Biochemist: The target is a plasmid stabilization system protein from Actinomycetes, possibly just one domain of it: MSWTVWTEEIPAQTVLDMPVDLRRKTANFLRALAIEAGGAINLGRKPPGDAMDDFEVRYSLEVPGEPVIIEYMIMREAKEIRVSVLVWFH

The starting antibody Fv, numbered sequentially along each chain, is: VH: EVQLVESGGGLVQPGGSLRLSCAASGFTLSSYLMHWVRQAPGKGLEWVARIVPSNGDTNYADSVKGRFTISADTSKNTAYLQMNSLRAEDTAVYYCARDDFRRLQYDFDYWGQGTLVTVSS VL: DIQMTQSPSSLSASVGDRVTITCRASQDILLALAWYQQKPGKAPKLLIYSADNLESGVPSRFSGSGSGTDFTLTISSLQPEDFATYYCQQGYDYPITFGQGTKVEIK

Structure prediction before any mutation:
């Protein structure tokens, strides 16, 4: 089962409120992030971003070249990243 | 219980207009994306239009652009498709469908029963 | 636009058969593929999302696989209620597009 992304309600609404170009870039980045994080976990490597806790479950990173910061959680059993925070500076 | 109920289909002559309604229950329309998908008799599925009810953003298939308008009234929890300048090739069953954008892809987890639009002389 | 090509257009099978339907995208769509089942006179029903994730309430005999451009829907042991038309659909970018459908008929 391939790794997927799930966004919490507020992050999802933030993406929907973006201009069309930024919305597409952000959604594509998050889809690719799920695949990359899953690959890292499968290889026993650190997922993308900066660890935000001692349990290495929560990570933060910036969408490259865009005014968007993301926090996500690793959900190993579900093979899912969960986007809990998304901030769009505008 | 999630339900979508389409209405407003019927027989219309070429060049005519119809307004389809999609009444939603069991969920709040403004928390989802809403789509119209049509199916001509004996044919496959064709995506028609999408609206983001929370902000009014829309997108249309080229085959209907400029003739159809998708809209939503969140206070009535209802989406609409205004179809103008109808052509014979617009004859189809029209479905409304719900898209939970939290998966960050466009897929349709709930569909209505469909409403038939027939465009003929 | 992203074109979705299904194969075969139709097939005949018996109850208990393993059925495989393929779908090819004209460009890389990562995992943004859904499968739908449609019975005559009814709306489509979502079976699989994100290429291989089973929608809630869908029997486990249905499975999806693939990524990128080549995707497969498998029914491991065909049941009488599975005779229907199946559609793939890319959810990667607008316009949203479907395959032409695969009709599964009783042999």
């Amino acid at each position: 089962m391939s790794w997927t992304v799930w966004t919490e309600e507020i992050p999802a609404q933030t993406v929907l409120d973006m201009p069309v170009d930024l919305r597409r870039k952000t959604a594509n980045f998050l889809r690719a992030l799920a695949i990359e994080a899953g690959g890292a976990i499968n290889l026993g490597r650190k997922p993308p971003g900066d660890a935000m806790d001692d349990f290495e479950v929560r990570y933060s990173l910036e969408v490259p070249g865009e005014p968007v910061i993301i926090e996500y959680m690793i959900m190993r059993e579900a093979k899912e990243i969960r986007v809990s925070v998304l901030v769009w500076f505008h | 219980e999630v339900q979508l109920v389409e209405s407003g289909g019927g027989l219309v002559q070429p060049g005519g207009s119809l307004r389809l309604s999609c009444a939603a229950s069991g969920f709040t329309l403004s928390s989802y994306l809403m789509h119209w998908v049509r199916q001509a008799p004996g044919k496959g599925l064709e995506w028609v239009a999408r609206i983001v009810p929370s902000n009014g953003d829309t997108n249309y298939a080229d085959s209907v652009k400029g003739r159809f308008t998708i809209s939503a009234d969140t206070s009535k929890n209802t989406a609409y498709l205004q179809m103008n300048s109808l052509r014979a090739e617009d004859t189809a069953v029209y479905y409304c469908a719900r898209d939970d954008f939290r998966r960050l892809q466009y897929d349709f987890d709930y569909w209505g029963q469909g409403t038939l639009v027939t465009v003929s002389s | 636009d992203i074109q979705m090509t299904q194969s075969p257009s139709s097939l005949s099978a018996s109850v208990g058969d393993r059925v495989t339907i393929t779908c090819r995208a004209s460009q890389d769509i990562l995992l943004a593929l859904a499968w739908y089942q449609q019975k005559p006179g009814k709306a489509p029903k979502l079976l699989i999302y994100s290429a291989d994730n089973l929608e809630s309430g869908v029997p486990s005999r249905f499975s999806g696989s693939g990524s990128g451009t080549d995707f497969t829907l498998t029914i491991s042991s065909l049941q009488p209620e599975d005779f229907a038309t199946y559609y793939c659909q890319q959810g990667y970018d607008y316009p949203i597009t479907f395959g032409q459908g695969t009709k599964v008929e009783i042999k």

Structural biologist: Every structure and binding effect we discuss is a prediction, not a measurement.

Biochemist: The first mutant has isoleucine in place of H:Gln105, in CDR-H3. What does it do?

Structural biologist: The glutamine only grazes target Arg31. The mutant is expected to bind about as well as the starting design, which remains our template. Isoleucine does rest against Arg31, whose side chain has a hydrocarbon stretch that can suit a nonpolar neighbor, but that added contact seems to be worth little.

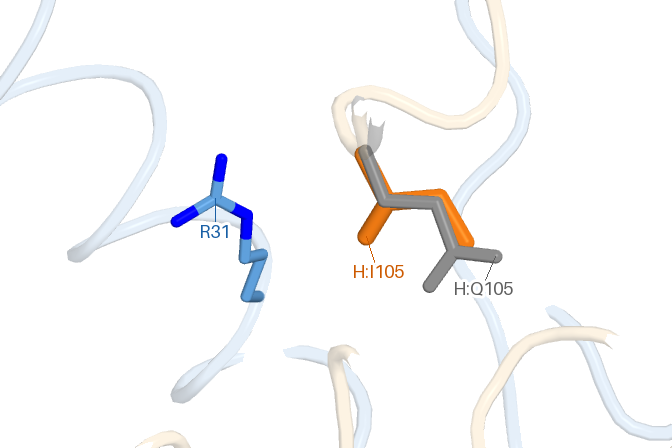
Isoleucine in place of H:Gln105 near target Arg31, with the old side chain in gray, the new one in orange and target residues in blue. Only one of the repeated predictions is pictured each time, with dashes for its possible hydrogen bonds; the discussion ignores those that don't recur across predictions.

Biochemist: What about proline in place of H:Asp57, in CDR-H2?

Structural biologist: The aspartate forms a salt bridge with target Arg23. With proline, the design is expected to be a much weaker binder. The new residue makes no lasting contact with the target. H:Val52 and H:Asn55 both lose their hold on target Leu16, and H:Arg103 comes away from target Trp6. Losing the charge pair probably loosens the loop, and proline's rigid ring may strain it further.

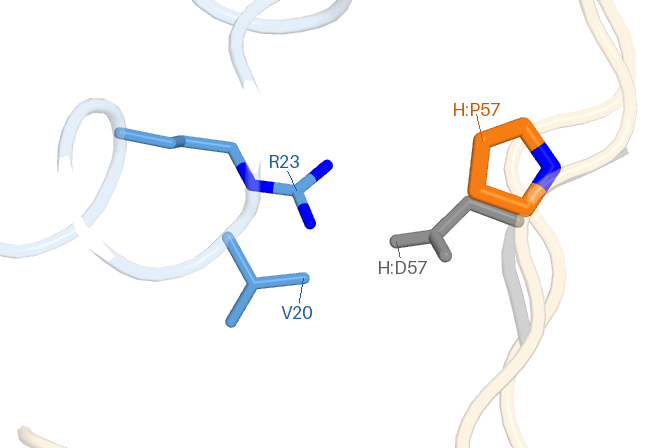
Proline in place of H:Asp57, shown with target Val20 and Arg23.

Biochemist: In CDR-L2, how does asparagine fare in place of L:Asp52?

Structural biologist: This aspartate lies against target Met1 and Ser2, and hydrogen bonds to both the side chain and the backbone of that serine. A weaker binder is expected from the edit. Asparagine merely brushes Ser2, and neighboring L:Asn53 loses contact with Met1. The two side chains are nearly the same size, so the likely difference is the carboxylate, which offers two charged hydrogen bond acceptors to the target's N-terminal segment.

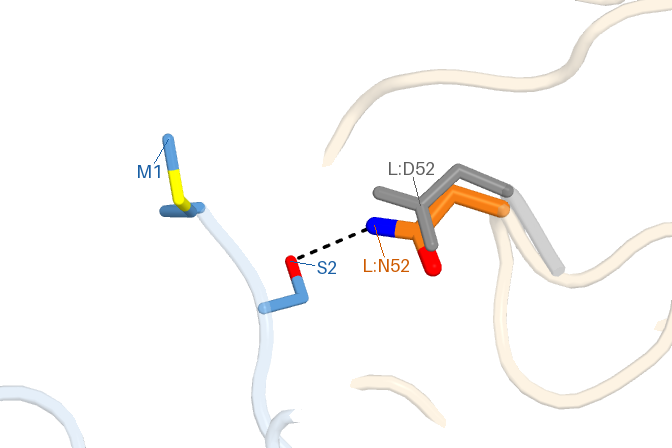
Asparagine in place of L:Asp52, beside target Met1 and Ser2.

Biochemist: Back in CDR-H2, suppose we have serine in place of H:Asp57.

Structural biologist: Again the edit replaces the salt bridge partner of target Arg23. This mutant is expected to be a weaker binder, though the drop is smaller than with proline. Serine finds no stable partner, and H:Val52 and H:Asn55 again let go of target Leu16. Since two very different neutral residues share these losses, I infer that the negative charge helps seat the loop. It may also offset the repulsion between target Arg23 and nearby H:Arg50.

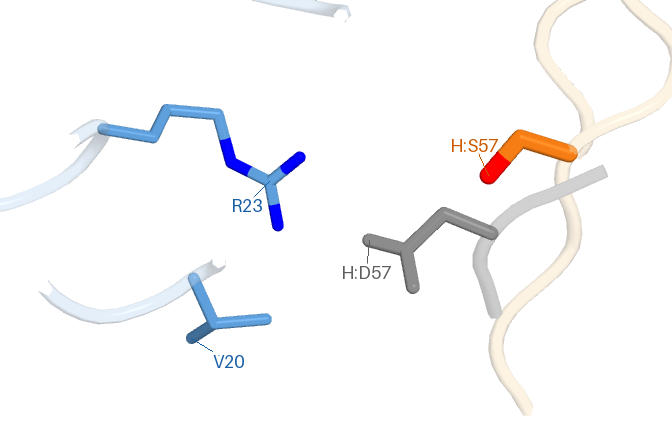
Serine in place of H:Asp57, with target Val20 and Arg23.

Biochemist: And serine in place of H:Arg102, in CDR-H3?

Structural biologist: The arginine lies along target Trp6 and Thr7, in a strand, while its backbone hydrogen bonds to Thr7. We expect a weaker binder here. Serine keeps the backbone bonds and the Trp6 contact but no longer packs against Thr7, and a new contact between H:Leu104 and target Ala27 does not make up the difference. A side chain this short probably covers too little of the strand.

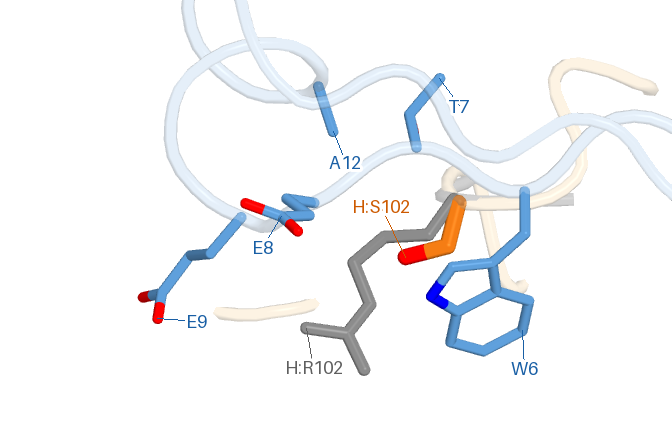
Serine in place of H:Arg102, alongside target Trp6, Thr7, Glu8, Glu9 and Ala12.

Biochemist: What happens with threonine in place of L:Asp93, in CDR-L3?

Structural biologist: In the template, the aspartate makes only glancing contact with target Arg24. The mutant is expected to be a far weaker binder, but the prediction cannot place it reliably on the target, so I can't describe new contacts. Removing a negative charge near an arginine, or putting a branched residue in this loop, might matter. The slight original contact doesn't explain so large a change.

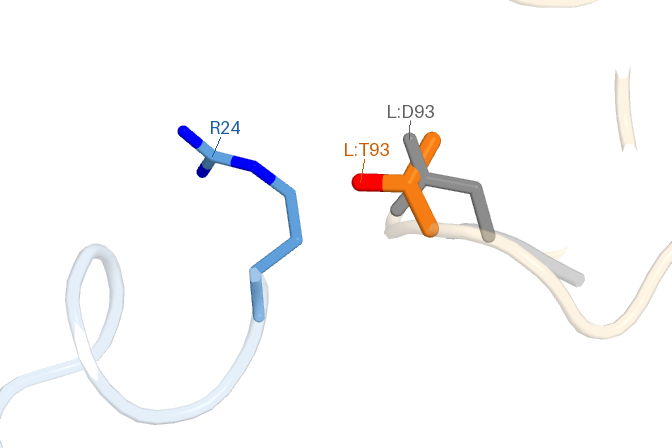
Threonine in place of L:Asp93, shown with target Arg24.

Biochemist: How about serine in place of L:Ala32, in CDR-L1?

Structural biologist: The alanine has no consistent contact with the target. This mutant is expected to be a stronger binder, and it becomes the template. Serine just reaches target Arg31. Its hydroxyl may give the arginine more polar surroundings, although so light a touch hardly accounts for the gain by itself.

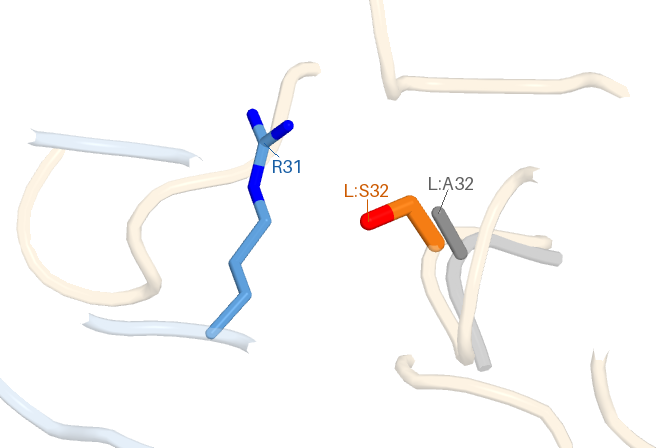
Serine in place of L:Ala32, near target Arg31.

Biochemist: With that serine carried along, what does lysine do in place of H:Arg103?

Structural biologist: This CDR-H3 arginine rests on target Trp6. With lysine, a stronger binder is expected, so the edit joins the template. Lysine keeps both the positive charge and the contact with Trp6. The visible difference lies elsewhere: L:Asp93 now forms a salt bridge with target Arg24. Perhaps the slimmer side chain lets the Fv settle a little differently, but that link is an inference.

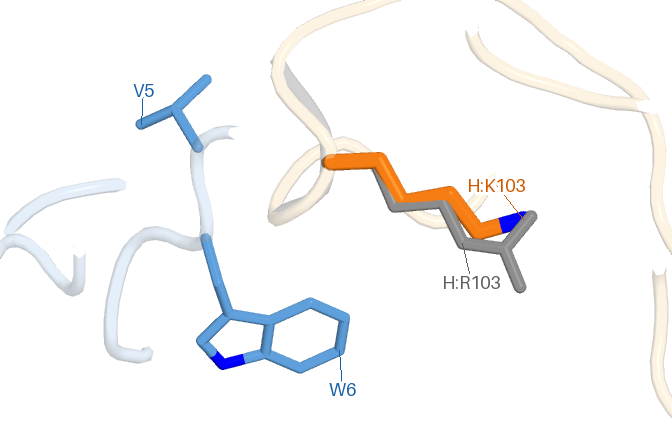
Lysine in place of H:Arg103, with target Val5 and Trp6.

Biochemist: One position along, what about valine in place of H:Leu104?

Structural biologist: The leucine sits against target Val5, Thr7 and Leu30, and its backbone hydrogen bonds to target Arg31. The valine mutant is expected to be a stronger binder, and the template now carries this edit along with L:Ser32 and H:Lys103. Valine retains Val5, Leu30 and the bond to Arg31, trading Thr7 for target Ala27. This largely nonpolar patch, where the target's strand meets a helix, seems to fit a compact branched side chain better than a longer one.

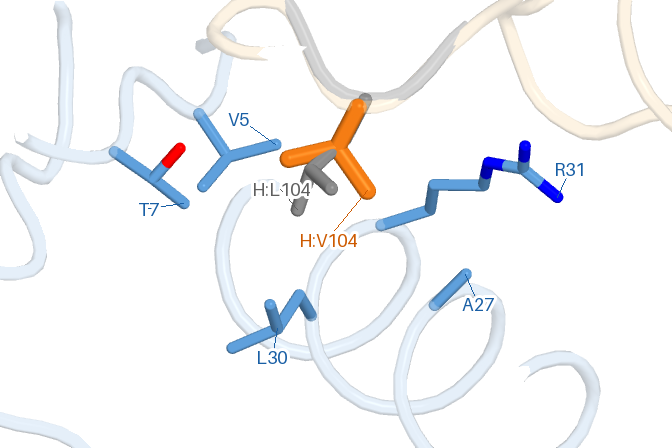
Valine in place of H:Leu104, among target Val5, Thr7, Ala27, Leu30 and Arg31.

Biochemist: On that template, take glutamine in place of H:Arg102.

Structural biologist: The arginine still covers target Trp6 and Thr7 and makes its backbone bonds to Thr7. Expected binding is essentially unchanged, so the template keeps arginine. Glutamine preserves the Trp6 contact and the backbone bonds. It gives up packing on Thr7, but adds a hydrogen bond to that residue's backbone and reaches target Glu9. A positive charge appears dispensable here if the side chain is long enough to find other contacts.

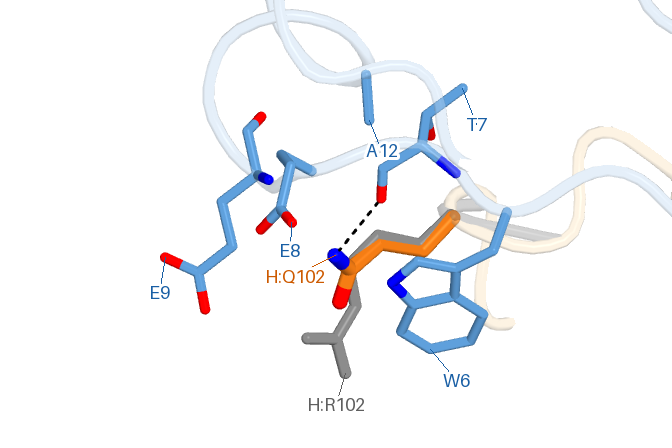
Glutamine in place of H:Arg102, alongside target Trp6, Thr7, Glu8, Glu9 and Ala12.

Biochemist: What is the effect of tyrosine in place of L:Leu30, in CDR-L1?

Structural biologist: In the current template, the leucine leans on target Arg31. The edit is expected to give a much weaker binder. Tyrosine makes no lasting target contact, and L:Tyr92 loses both its packing against target Asn28 and its backbone hydrogen bond to Arg31. The larger ring probably cannot fit where leucine does, and so disturbs the way CDR-L3 meets this helix.

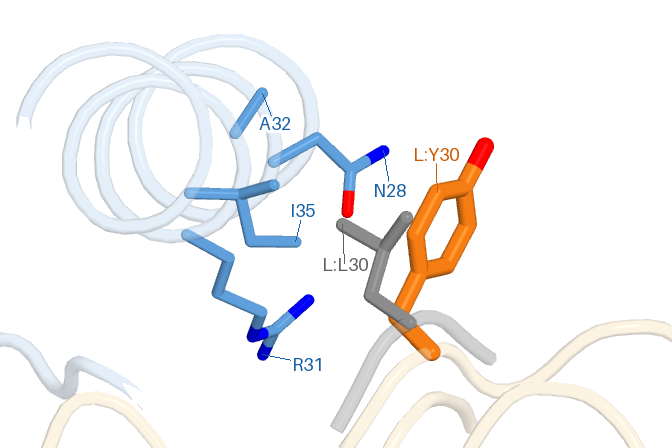
Tyrosine in place of L:Leu30, shown with target Asn28, Arg31, Ala32 and Ile35.

Biochemist: And next door, asparagine in place of L:Leu31?

Structural biologist: That leucine makes a hydrophobic contact with target Ile35. The mutant is expected to be neither a stronger nor a weaker binder to any clear degree, and the template stays as it is. Asparagine skims target Ser2, Trp3 and Ile35. Either the leucine contact contributes little, or these light touches make up for it.

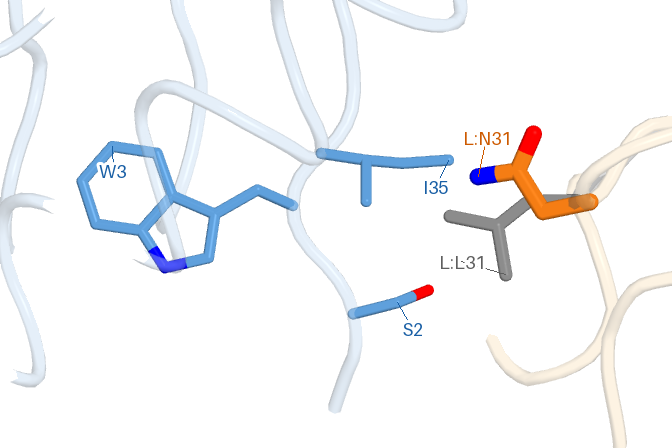
Asparagine in place of L:Leu31, near target Ser2, Trp3 and Ile35.

Biochemist: What about glutamate in place of L:Asp93?

Structural biologist: By now the aspartate both packs against target Arg24 and forms a salt bridge with it. Expected binding stays about level, and the edit is not carried forward. Yet glutamate has no persistent target contact, so the salt bridge itself seems not to be essential. Set beside threonine, this hints that a negative charge or the loop's shape matters more than the exact pairing, though those mutants come from different templates.

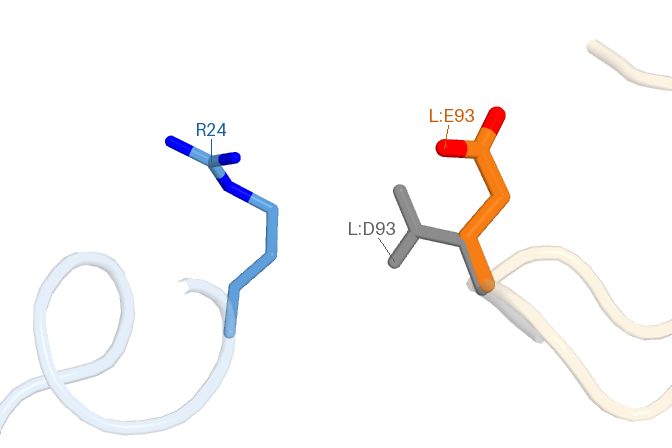
Glutamate in place of L:Asp93, with target Arg24.

Biochemist: Suppose we have asparagine in place of L:Ser32.

Structural biologist: The serine touches target Arg31 only lightly. The mutant is expected to be about as strong a binder as the template, so serine stays. Asparagine packs against Arg31 and hydrogen bonds to it, with no clear predicted benefit. Either small polar residue seems to suit this spot, and the new bond may only repay the cost of displacing water.

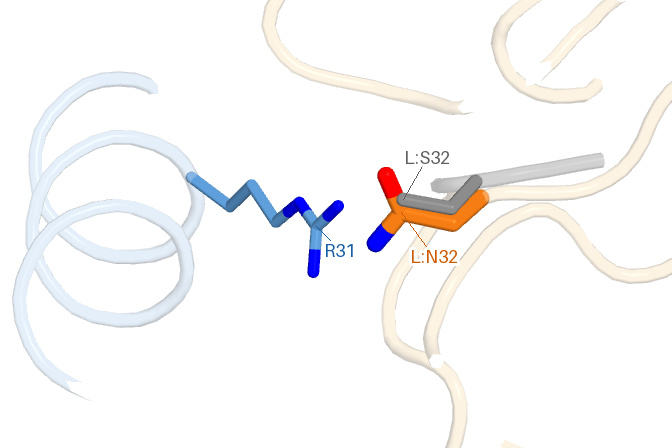
Asparagine in place of L:Ser32, beside target Arg31.

Biochemist: How does asparagine do in place of H:Arg102?

Structural biologist: The arginine, as before, packs along target Trp6 and Thr7, with its backbone bonded to Thr7. This one is expected to be a weaker binder. Asparagine keeps Trp6 and the backbone bonds, and even makes the extra hydrogen bond that glutamine does. But it neither packs on Thr7 nor reaches target Glu9. Length is the likeliest explanation, since short serine and asparagine both fall behind while longer glutamine keeps pace with arginine.

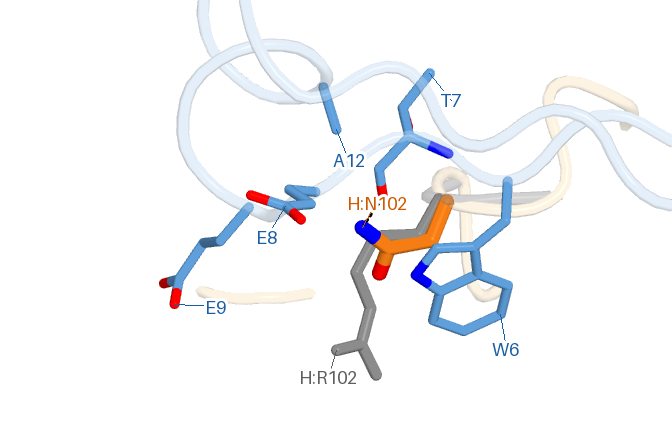
Asparagine in place of H:Arg102, alongside target Trp6, Thr7, Glu8, Glu9 and Ala12.

Biochemist: And arginine in place of L:Gly91, in CDR-L3?

Structural biologist: The glycine is just within reach of target Arg31. A far weaker binder is expected. The new arginine puts its positive charge close to that of Arg31. L:Tyr92 loses its backbone bond to Arg31 and H:Arg102 its packing on target Thr7, although L:Asn53 gains a hydrogen bond to target Ser2. Repulsion and added bulk probably combine to shift the whole pose.

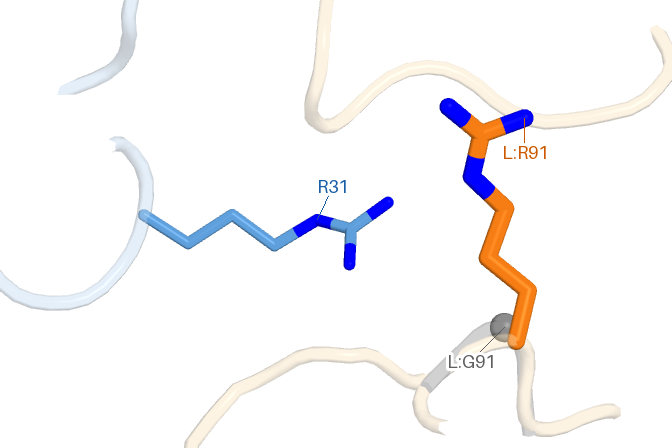
Arginine in place of L:Gly91 near target Arg31, with the old binder laid onto the new pose.

Biochemist: Which design comes out best overall?

Structural biologist: The template carrying L:Ser32, H:Lys103 and H:Val104. It is expected to be a much stronger binder than the starting design, and its interface is predicted with confidence. Its sequence is: VH: EVQLVESGGGLVQPGGSLRLSCAASGFTLSSYLMHWVRQAPGKGLEWVARIVPSNGDTNYADSVKGRFTISADTSKNTAYLQMNSLRAEDTAVYYCARDDFRKVQYDFDYWGQGTLVTVSS VL: DIQMTQSPSSLSASVGDRVTITCRASQDILLSLAWYQQKPGKAPKLLIYSADNLESGVPSRFSGSGSGTDFTLTISSLQPEDFATYYCQQGYDYPITFGQGTKVEIK

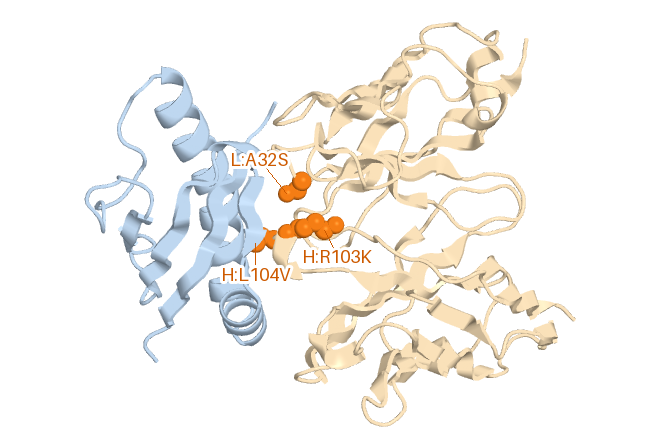
The whole final complex, with the target in pale blue, the binder in pale orange and the side chains that differ from the start as orange spheres.

Biochemist: So what does this target want from a binder?

Structural biologist: The predictions favor a CDR-H3 that follows the target's strand, with a long side chain at H:102, lysine at H:103 against Trp6, and compact valine at H:104 against Val5, Ala27 and Leu30. They favor aspartate at H:57 for target Arg23 and at L:52 for target Ser2, and probably an acidic residue at L:93 near target Arg24. Target Leu16 is held by H:Leu33, H:Val52, H:Asn55 and H:Phe101, though no mutant tests those positions directly.

Around target Arg31, they favor leucine at L:30, a small polar residue at L:32 and glycine at L:91, with the backbone bonds from H:104 and L:92 intact. H:105 and L:31 appear more forgiving. They argue against neutralizing those acidic positions, shortening H:102, or crowding target Arg31 with a large ring or another positive charge.